Scientist: The target is the bacterial ribonuclease P protein component: MYYIPSDERKFGIWVQKGFRGGVKRNKVRRRIREIYRRNKRFLKKGTYLFYIKKKAQEAEFRELLEEFMKITQGAGLWQG

The starting nanobody, numbered sequentially along its chain, is: EVQLVESGGGLVQAGGSLRLSCVASGITVSSSILAWYRQPPGNERDWVATILSSSPGYADSVKGRFTVSRDNAKNTLYLQMNSLEPEDTATYYCWDYYSQIWGQGTLVTVSS

In silico complex, binder last:
């Protein structure tokens, strides 16, 4: 994940090659977008760029959320 | 109603250990995403550790010294703090992701 501070909220998603079809890739993109949407008000403003590895295509929603939390908490981006 | 109550803070010498407790009500600790944060005097609140269904997450500054755990029968989250340093001095807060509730905090003071 890359973070660029600013006064705006923006996000982007890059998906690794080797997903098993567009349906799986689009499902992972929708889930990551939803995780960001639910949490963006608790995060510092700025641009968030997520690189999604192909193993994510088999992940449950909670597993994706837990990885998102590890990354954003570790980067100090949560505003309580 | 969700409540989180921290305890176990106090004054300890550098190199010492403390165990913090966070007793929860209104949520089930075994199915929650719970975290410890700390606020050093005059500073912002910093993430410390998160207990997850996968492996727990730790801030780099506490990795290897702090261990987060839970006791489902007591509905309690723990933070075992070893090899304490003066830089660990802070008010420590328990936090639940789903409810977004914070506890009141417990003060830890580490003297040199």

Colleague: All structures and binding changes here are computed predictions, unconfirmed by measurement.

Scientist: The first variant changes Gly57 to Gln in CDR2, where the glycine has no steady target contact. True or false: predicted binding weakens.

Colleague: False; it improves, and this becomes the working design. Gln57 rests against target Lys70 and Gln73 and hydrogen-bonds to the Gly74 backbone, probably reaching a helix that glycine cannot.

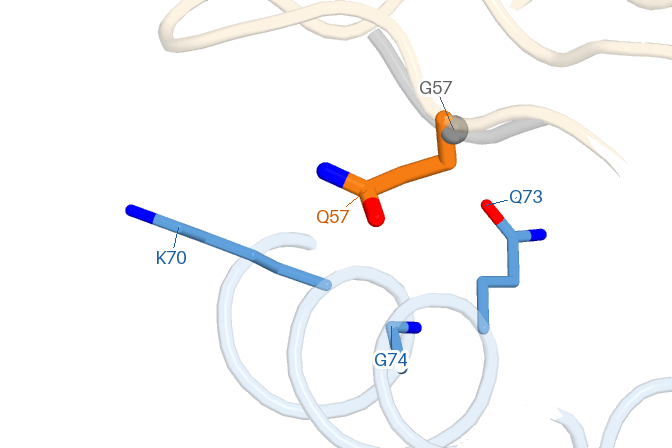
Gly57 to Gln near target Lys70, Gln73 and Gly74, with the old binder overlaid on the new pose (old side chain gray, new orange, target blue). Only one of the repeated predictions is pictured each time, with dashes for its possible hydrogen bonds; only those that persist from model to model count as bonds in the text.

Scientist: Next come Ser31 to Gln in CDR1, Leu52 to Met in CDR2 and Tyr98 to Asp in CDR3. Ser31's backbone hydrogen-bonds to target Arg62, Leu52 touches target Glu66, Met69 and Lys70, and Tyr98 lies against target Arg62 and Leu65. Which way does predicted binding move?

Colleague: Upward, and all three are kept. Gln31 and Met52 retain those contacts, while Asp98 forms a salt bridge with target Arg62. Charge pairing or methionine's flexibility may help, but neither is isolated.

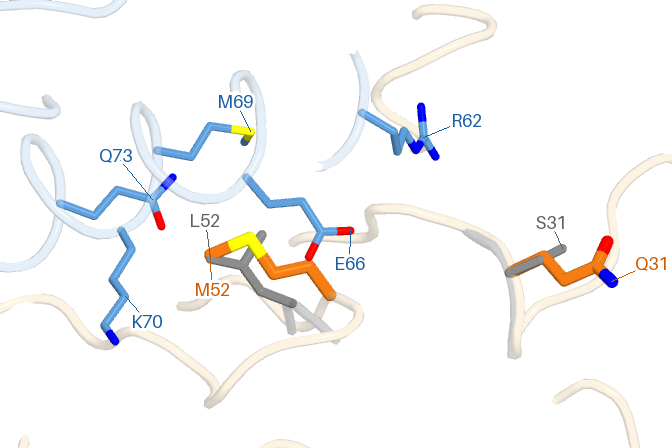
Leu52 to Met and Ser31 to Gln, with target Arg62, Glu66, Met69 and Lys70.

Scientist: Take Gln31 to Ser and Asp98 to Phe, changing both those partners of target Arg62. Beneficial, detrimental or neutral?

Colleague: Neutral in the predictions, so the working design stands. Ser31 keeps the backbone bond, and Phe98 leans on target Arg62 and Leu65. Nonpolar packing may compensate for the lost salt bridge.

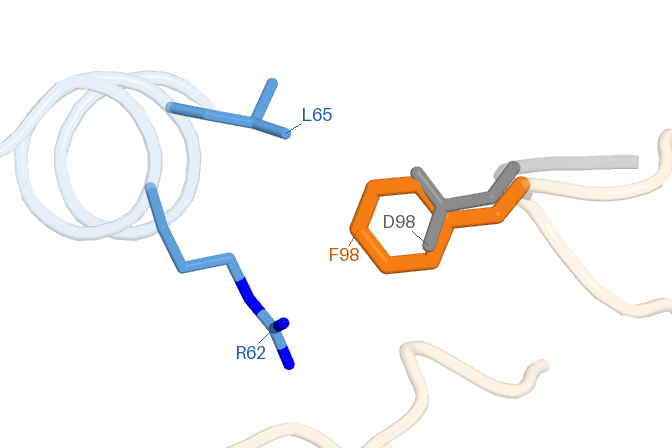
Asp98 to Phe beside target Arg62 and Leu65.

Scientist: Now Thr50 to Arg and Ser55 to Asp in CDR2, with Asp98 to Ser. Thr50 hydrogen-bonds to target Gln73, Ser55 grazes target Lys70, and Asp98 has its salt bridge. Is predicted affinity better?

Colleague: No, far poorer, so none is kept. Arg50 meets target Met69 and bonds to the Gly80 backbone, Asp55 has no steady partner, and Ser98's backbone bonds to target Arg38. Losing the original hydrogen bond and salt bridge may outweigh these gains.

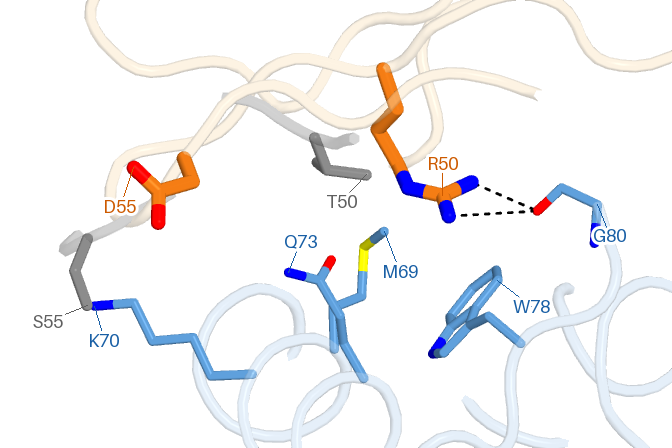
Thr50 to Arg and Ser55 to Asp, with target Met69, Lys70, Gln73 and Gly80.

Scientist: Ser30 to Gly changes a CDR1 residue with no stable target contact. True or false: modelled binding falls below the working design's.

Colleague: False; it is about equal, and Ser30 stays. Glycine makes no steady contact either, which probably explains the tie.

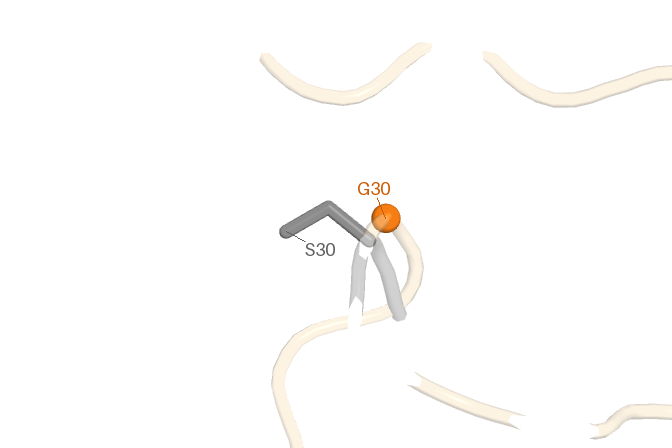
Ser30 to Gly, with no target residue close enough to draw.

Scientist: Combine Ser30 to Gly with Asp98 to Met, replacing the charged partner of target Arg62. Where does predicted binding go?

Colleague: Sharply downward, and the pair is dropped. No reliable binding arrangement emerges, so contacts cannot explain the fall. It may reflect the combination more than methionine itself.

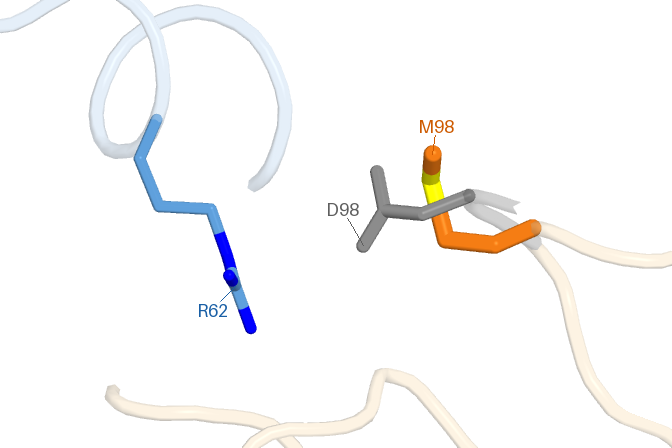
Asp98 to Met beside target Arg62.

Scientist: Choose a label for Tyr58 to His, at a CDR2 position without steady contact, plus Asp98 to Asn at the salt bridge: beneficial, detrimental or neutral?

Colleague: Strongly detrimental, as modelled, and neither is kept. Neither new residue holds onto the target, and the binder shifts. Asparagine lacks both aspartate's charge and a large nonpolar surface, which may matter, though His58 could contribute.

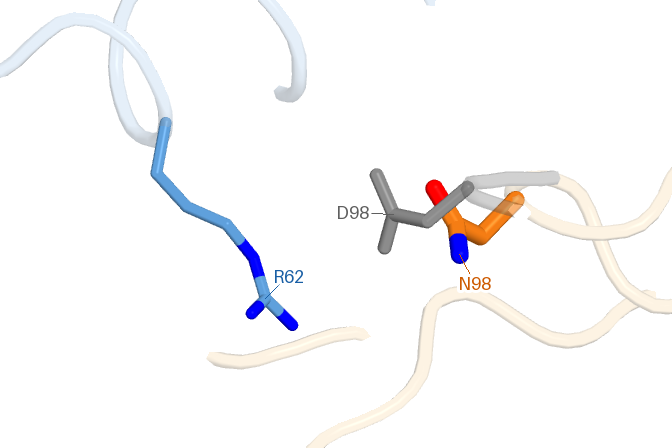
Asp98 to Asn beside target Arg62.

Scientist: In CDR2, Ser53 hydrogen-bonds to target Glu66 through both backbone and side chain. Does Ser53 to Arg improve predicted affinity?

Colleague: No, it is about equal, so the working design is unchanged. Arg53 keeps the backbone bond and forms a salt bridge with target Glu66, but approaches the target's positive Arg62. Attraction and repulsion may cancel.

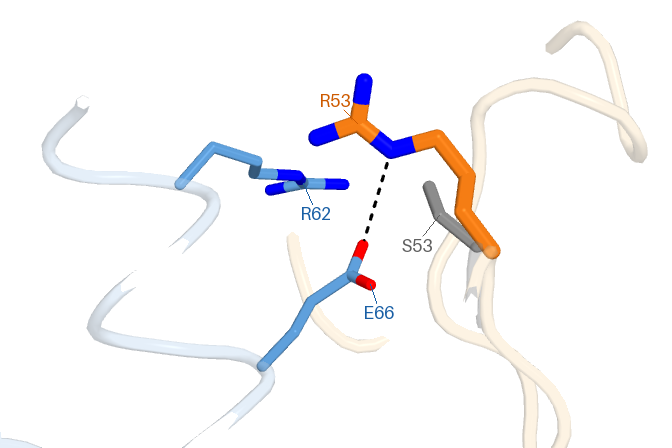
Ser53 to Arg with target Arg62 and Glu66.

Scientist: Consider Met52 to Ile with Gln57 to Tyr. Met52 touches target Glu66, Met69 and Lys70; Gln57 touches target Lys70 and Gln73 and bonds to Gly74. True or false: predicted binding weakens.

Colleague: True, greatly, so both are discarded. The new residues touch the same neighbours, but the hydrogen bond to target Gly74 disappears, as does binder Ser53's backbone bond to target Glu66. Branched isoleucine or bulky tyrosine may disturb the fit against the helix.

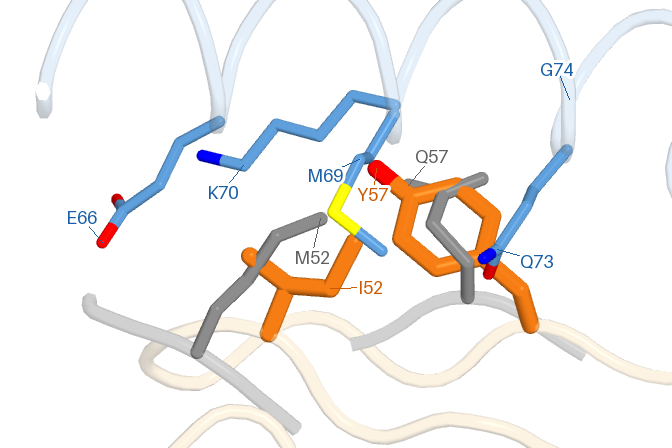
Met52 to Ile and Gln57 to Tyr, with target Glu66, Met69, Lys70, Gln73 and Gly74.

Scientist: What about Ser55 to Gly with Asp98 to Met? Ser55 only brushes target Lys70, while Asp98 pairs with target Arg62. Which direction does computed binding take?

Colleague: Upward, giving a new working design. Gly55 has no steady contact, Met98 lies along target Arg62 and Leu65, and binder Ala59 now meets target Gly80. Methionine plausibly suits leucine and arginine's hydrocarbon stem. Since it fares badly alongside Gly30, its value seems to depend on the accompanying edit.

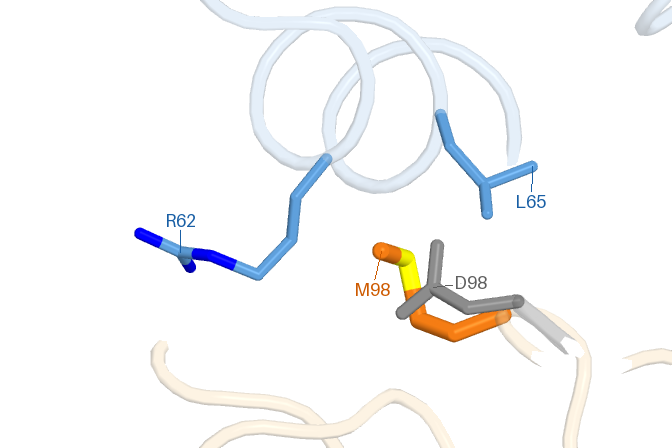
Asp98 to Met near target Arg62 and Leu65, with the old binder overlaid on the new pose.

Scientist: Next are Met52 to Ala and Ser54 to Ile in CDR2. Met52 covers target Glu66, Met69 and Lys70, and Ser54's backbone bonds to that glutamate. Beneficial, detrimental or neutral?

Colleague: Predicted to be severely detrimental, so neither stays. The binder has no dependable placement from which to read contacts. Alanine may leave a gap, or isoleucine may strain the loop.

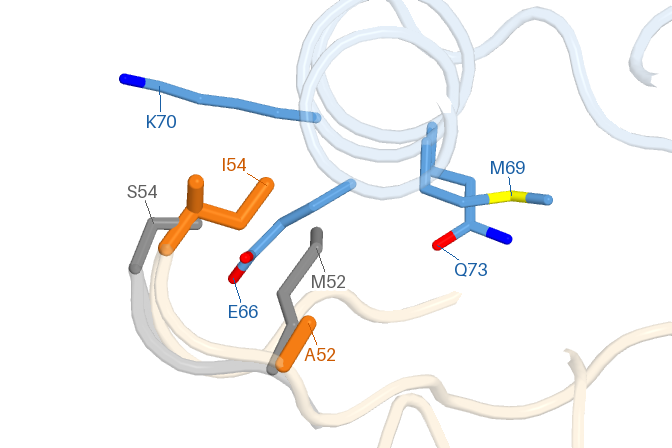
Met52 to Ala and Ser54 to Ile overlaid on the earlier pose, with target Glu66, Met69, Lys70 and Gln73.

Scientist: Try Ser53 to Asn with Tyr97 to Phe. Ser53 bonds to target Glu66; Tyr97, in CDR3, nestles against target Leu65, Met69 and Trp78 and hydrogen-bonds to Gln73. Is expected affinity better?

Colleague: No, much poorer, and both are rejected. The complex is too uncertain to describe. Phenylalanine lacks tyrosine's hydrogen-bonding hydroxyl, a possible cause, but Asn53 could also be responsible.

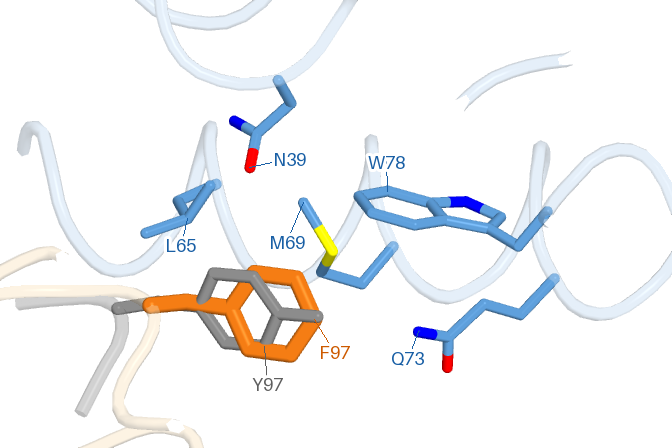
Tyr97 to Phe among target Asn39, Leu65, Met69, Gln73 and Trp78.

Scientist: Now Met52 to Trp and Ala59 to Tyr, both in CDR2. Met52 sits on the target helix around Met69, and Ala59 touches target Gly80. True or false: predicted binding drops.

Colleague: True, steeply, so the working design stands. Both edits add large rings that might crowd the interface, but without a trustworthy pose that remains a guess.

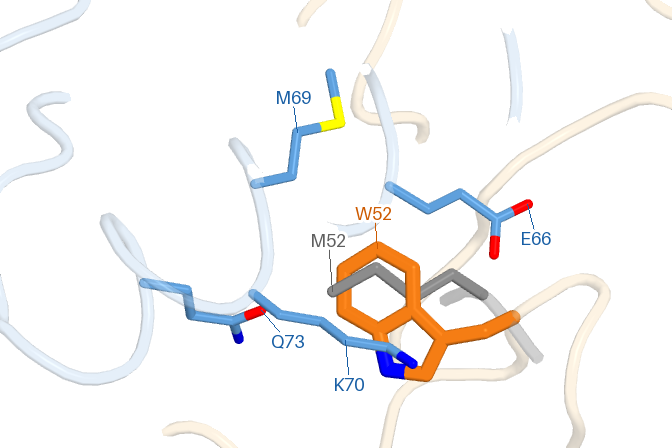
Met52 to Trp with target Glu66, Met69, Lys70 and Gln73.

Scientist: Binder Gln31 now only skims target Arg62, while binder Thr50 touches and hydrogen-bonds to target Gln73. Which way does modelled binding move with Gln31 to Glu and Thr50 to Ile?

Colleague: Far downward, and neither is retained. New contacts cannot be assigned with confidence. Both variants replacing Thr50 fare badly, suggesting its hydroxyl matters, although each carries other edits.

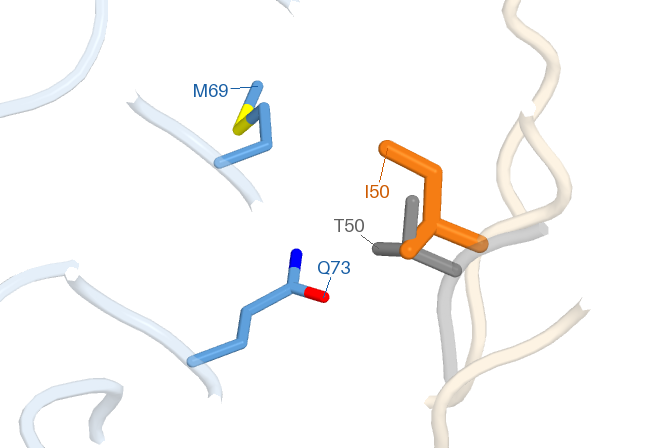
Thr50 to Ile beside target Met69 and Gln73.

Scientist: Ser54 to Asp changes a residue whose backbone bonds to target Glu66. Which label fits: beneficial, detrimental or neutral?

Colleague: Detrimental, by a large predicted margin, so Ser54 stays. Asp54 gains a salt bridge with target Lys70 but loses the backbone bond, and some binder packing against target Gln73, Trp78 and Gly80 goes too. A negative charge near target Glu66 may displace the loop.

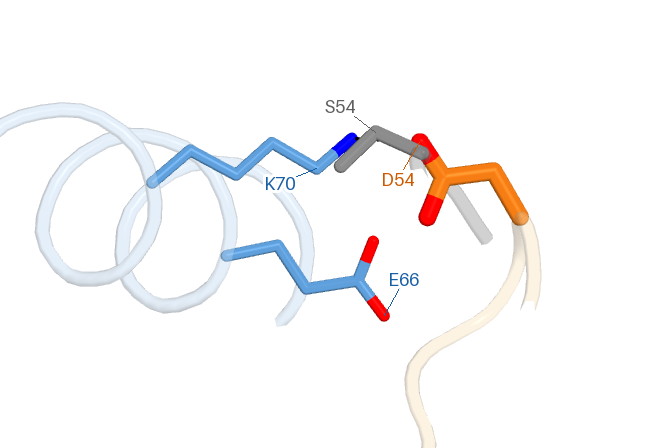
Ser54 to Asp with target Glu66 and Lys70.

Scientist: Take Gln31 to Arg with Ser53 to Arg. Gln31 grazes target Arg62, and Ser53 hydrogen-bonds to target Glu66. Does predicted affinity beat the working design's?

Colleague: Yes, and both are kept. Arg31 scarcely contacts target Arg62, while Arg53 sits near that like charge and keeps its backbone bond to target Glu66. Binder Met98 gains contact with target Phe61, which may help, but the arginines' own contacts don't explain the improvement.

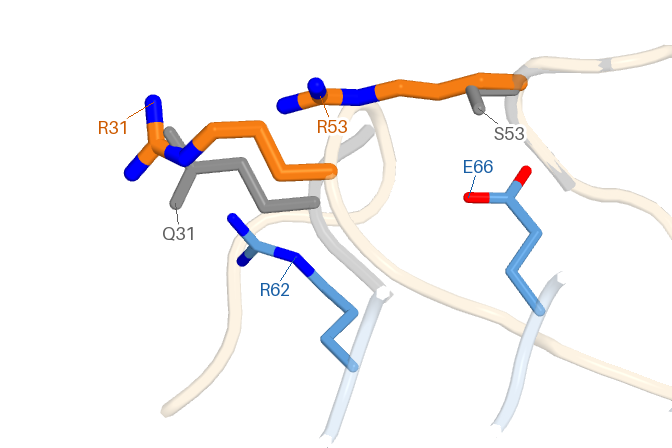
Gln31 to Arg and Ser53 to Arg, with target Arg62 and Glu66.

Scientist: Which design is best overall?

Colleague: That last variant, carrying Arg31, Met52, Arg53, Gly55, Gln57 and Met98: EVQLVESGGGLVQAGGSLRLSCVASGITVSRSILAWYRQPPGNERDWVATIMRSGPQYADSVKGRFTVSRDNAKNTLYLQMNSLEPEDTATYYCWDYMSQIWGQGTLVTVSS

It is predicted to bind far better than the starting design, with moderate confidence in its interface.

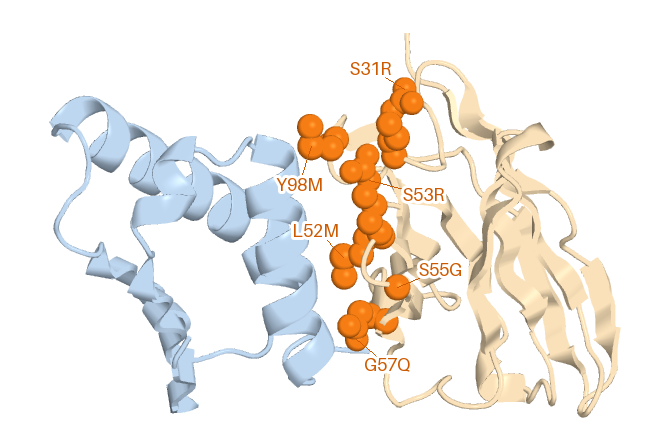
The final complex, with the target pale blue, the binder pale orange and side chains that differ from the start as orange spheres.

Scientist: What does this target want from a binder?

Colleague: The predictions favor a close fit along the target helix from Phe61 to Gly74. In CDR2, that means a small hydrogen-bonding Thr50 facing target Gln73, a flexible Met52 over target Met69, and backbone bonds from binder positions 53 and 54 to target Glu66. The long, polar Gln57 is the only gain shown by a single edit.

In CDR3, they favor the ring and hydroxyl of Tyr97 against target Leu65, Met69, Gln73 and Trp78. Binder position 98 can engage target Arg62 by charge or nonpolar packing, depending on the other edits.

They disfavor aspartate at binder position 54, despite its salt bridge. More tentatively, since these edits come in combinations, they argue against replacing binder Thr50 or Tyr97, against small, branched or very bulky replacements for Met52, and against short, neutral polar side chains at position 98.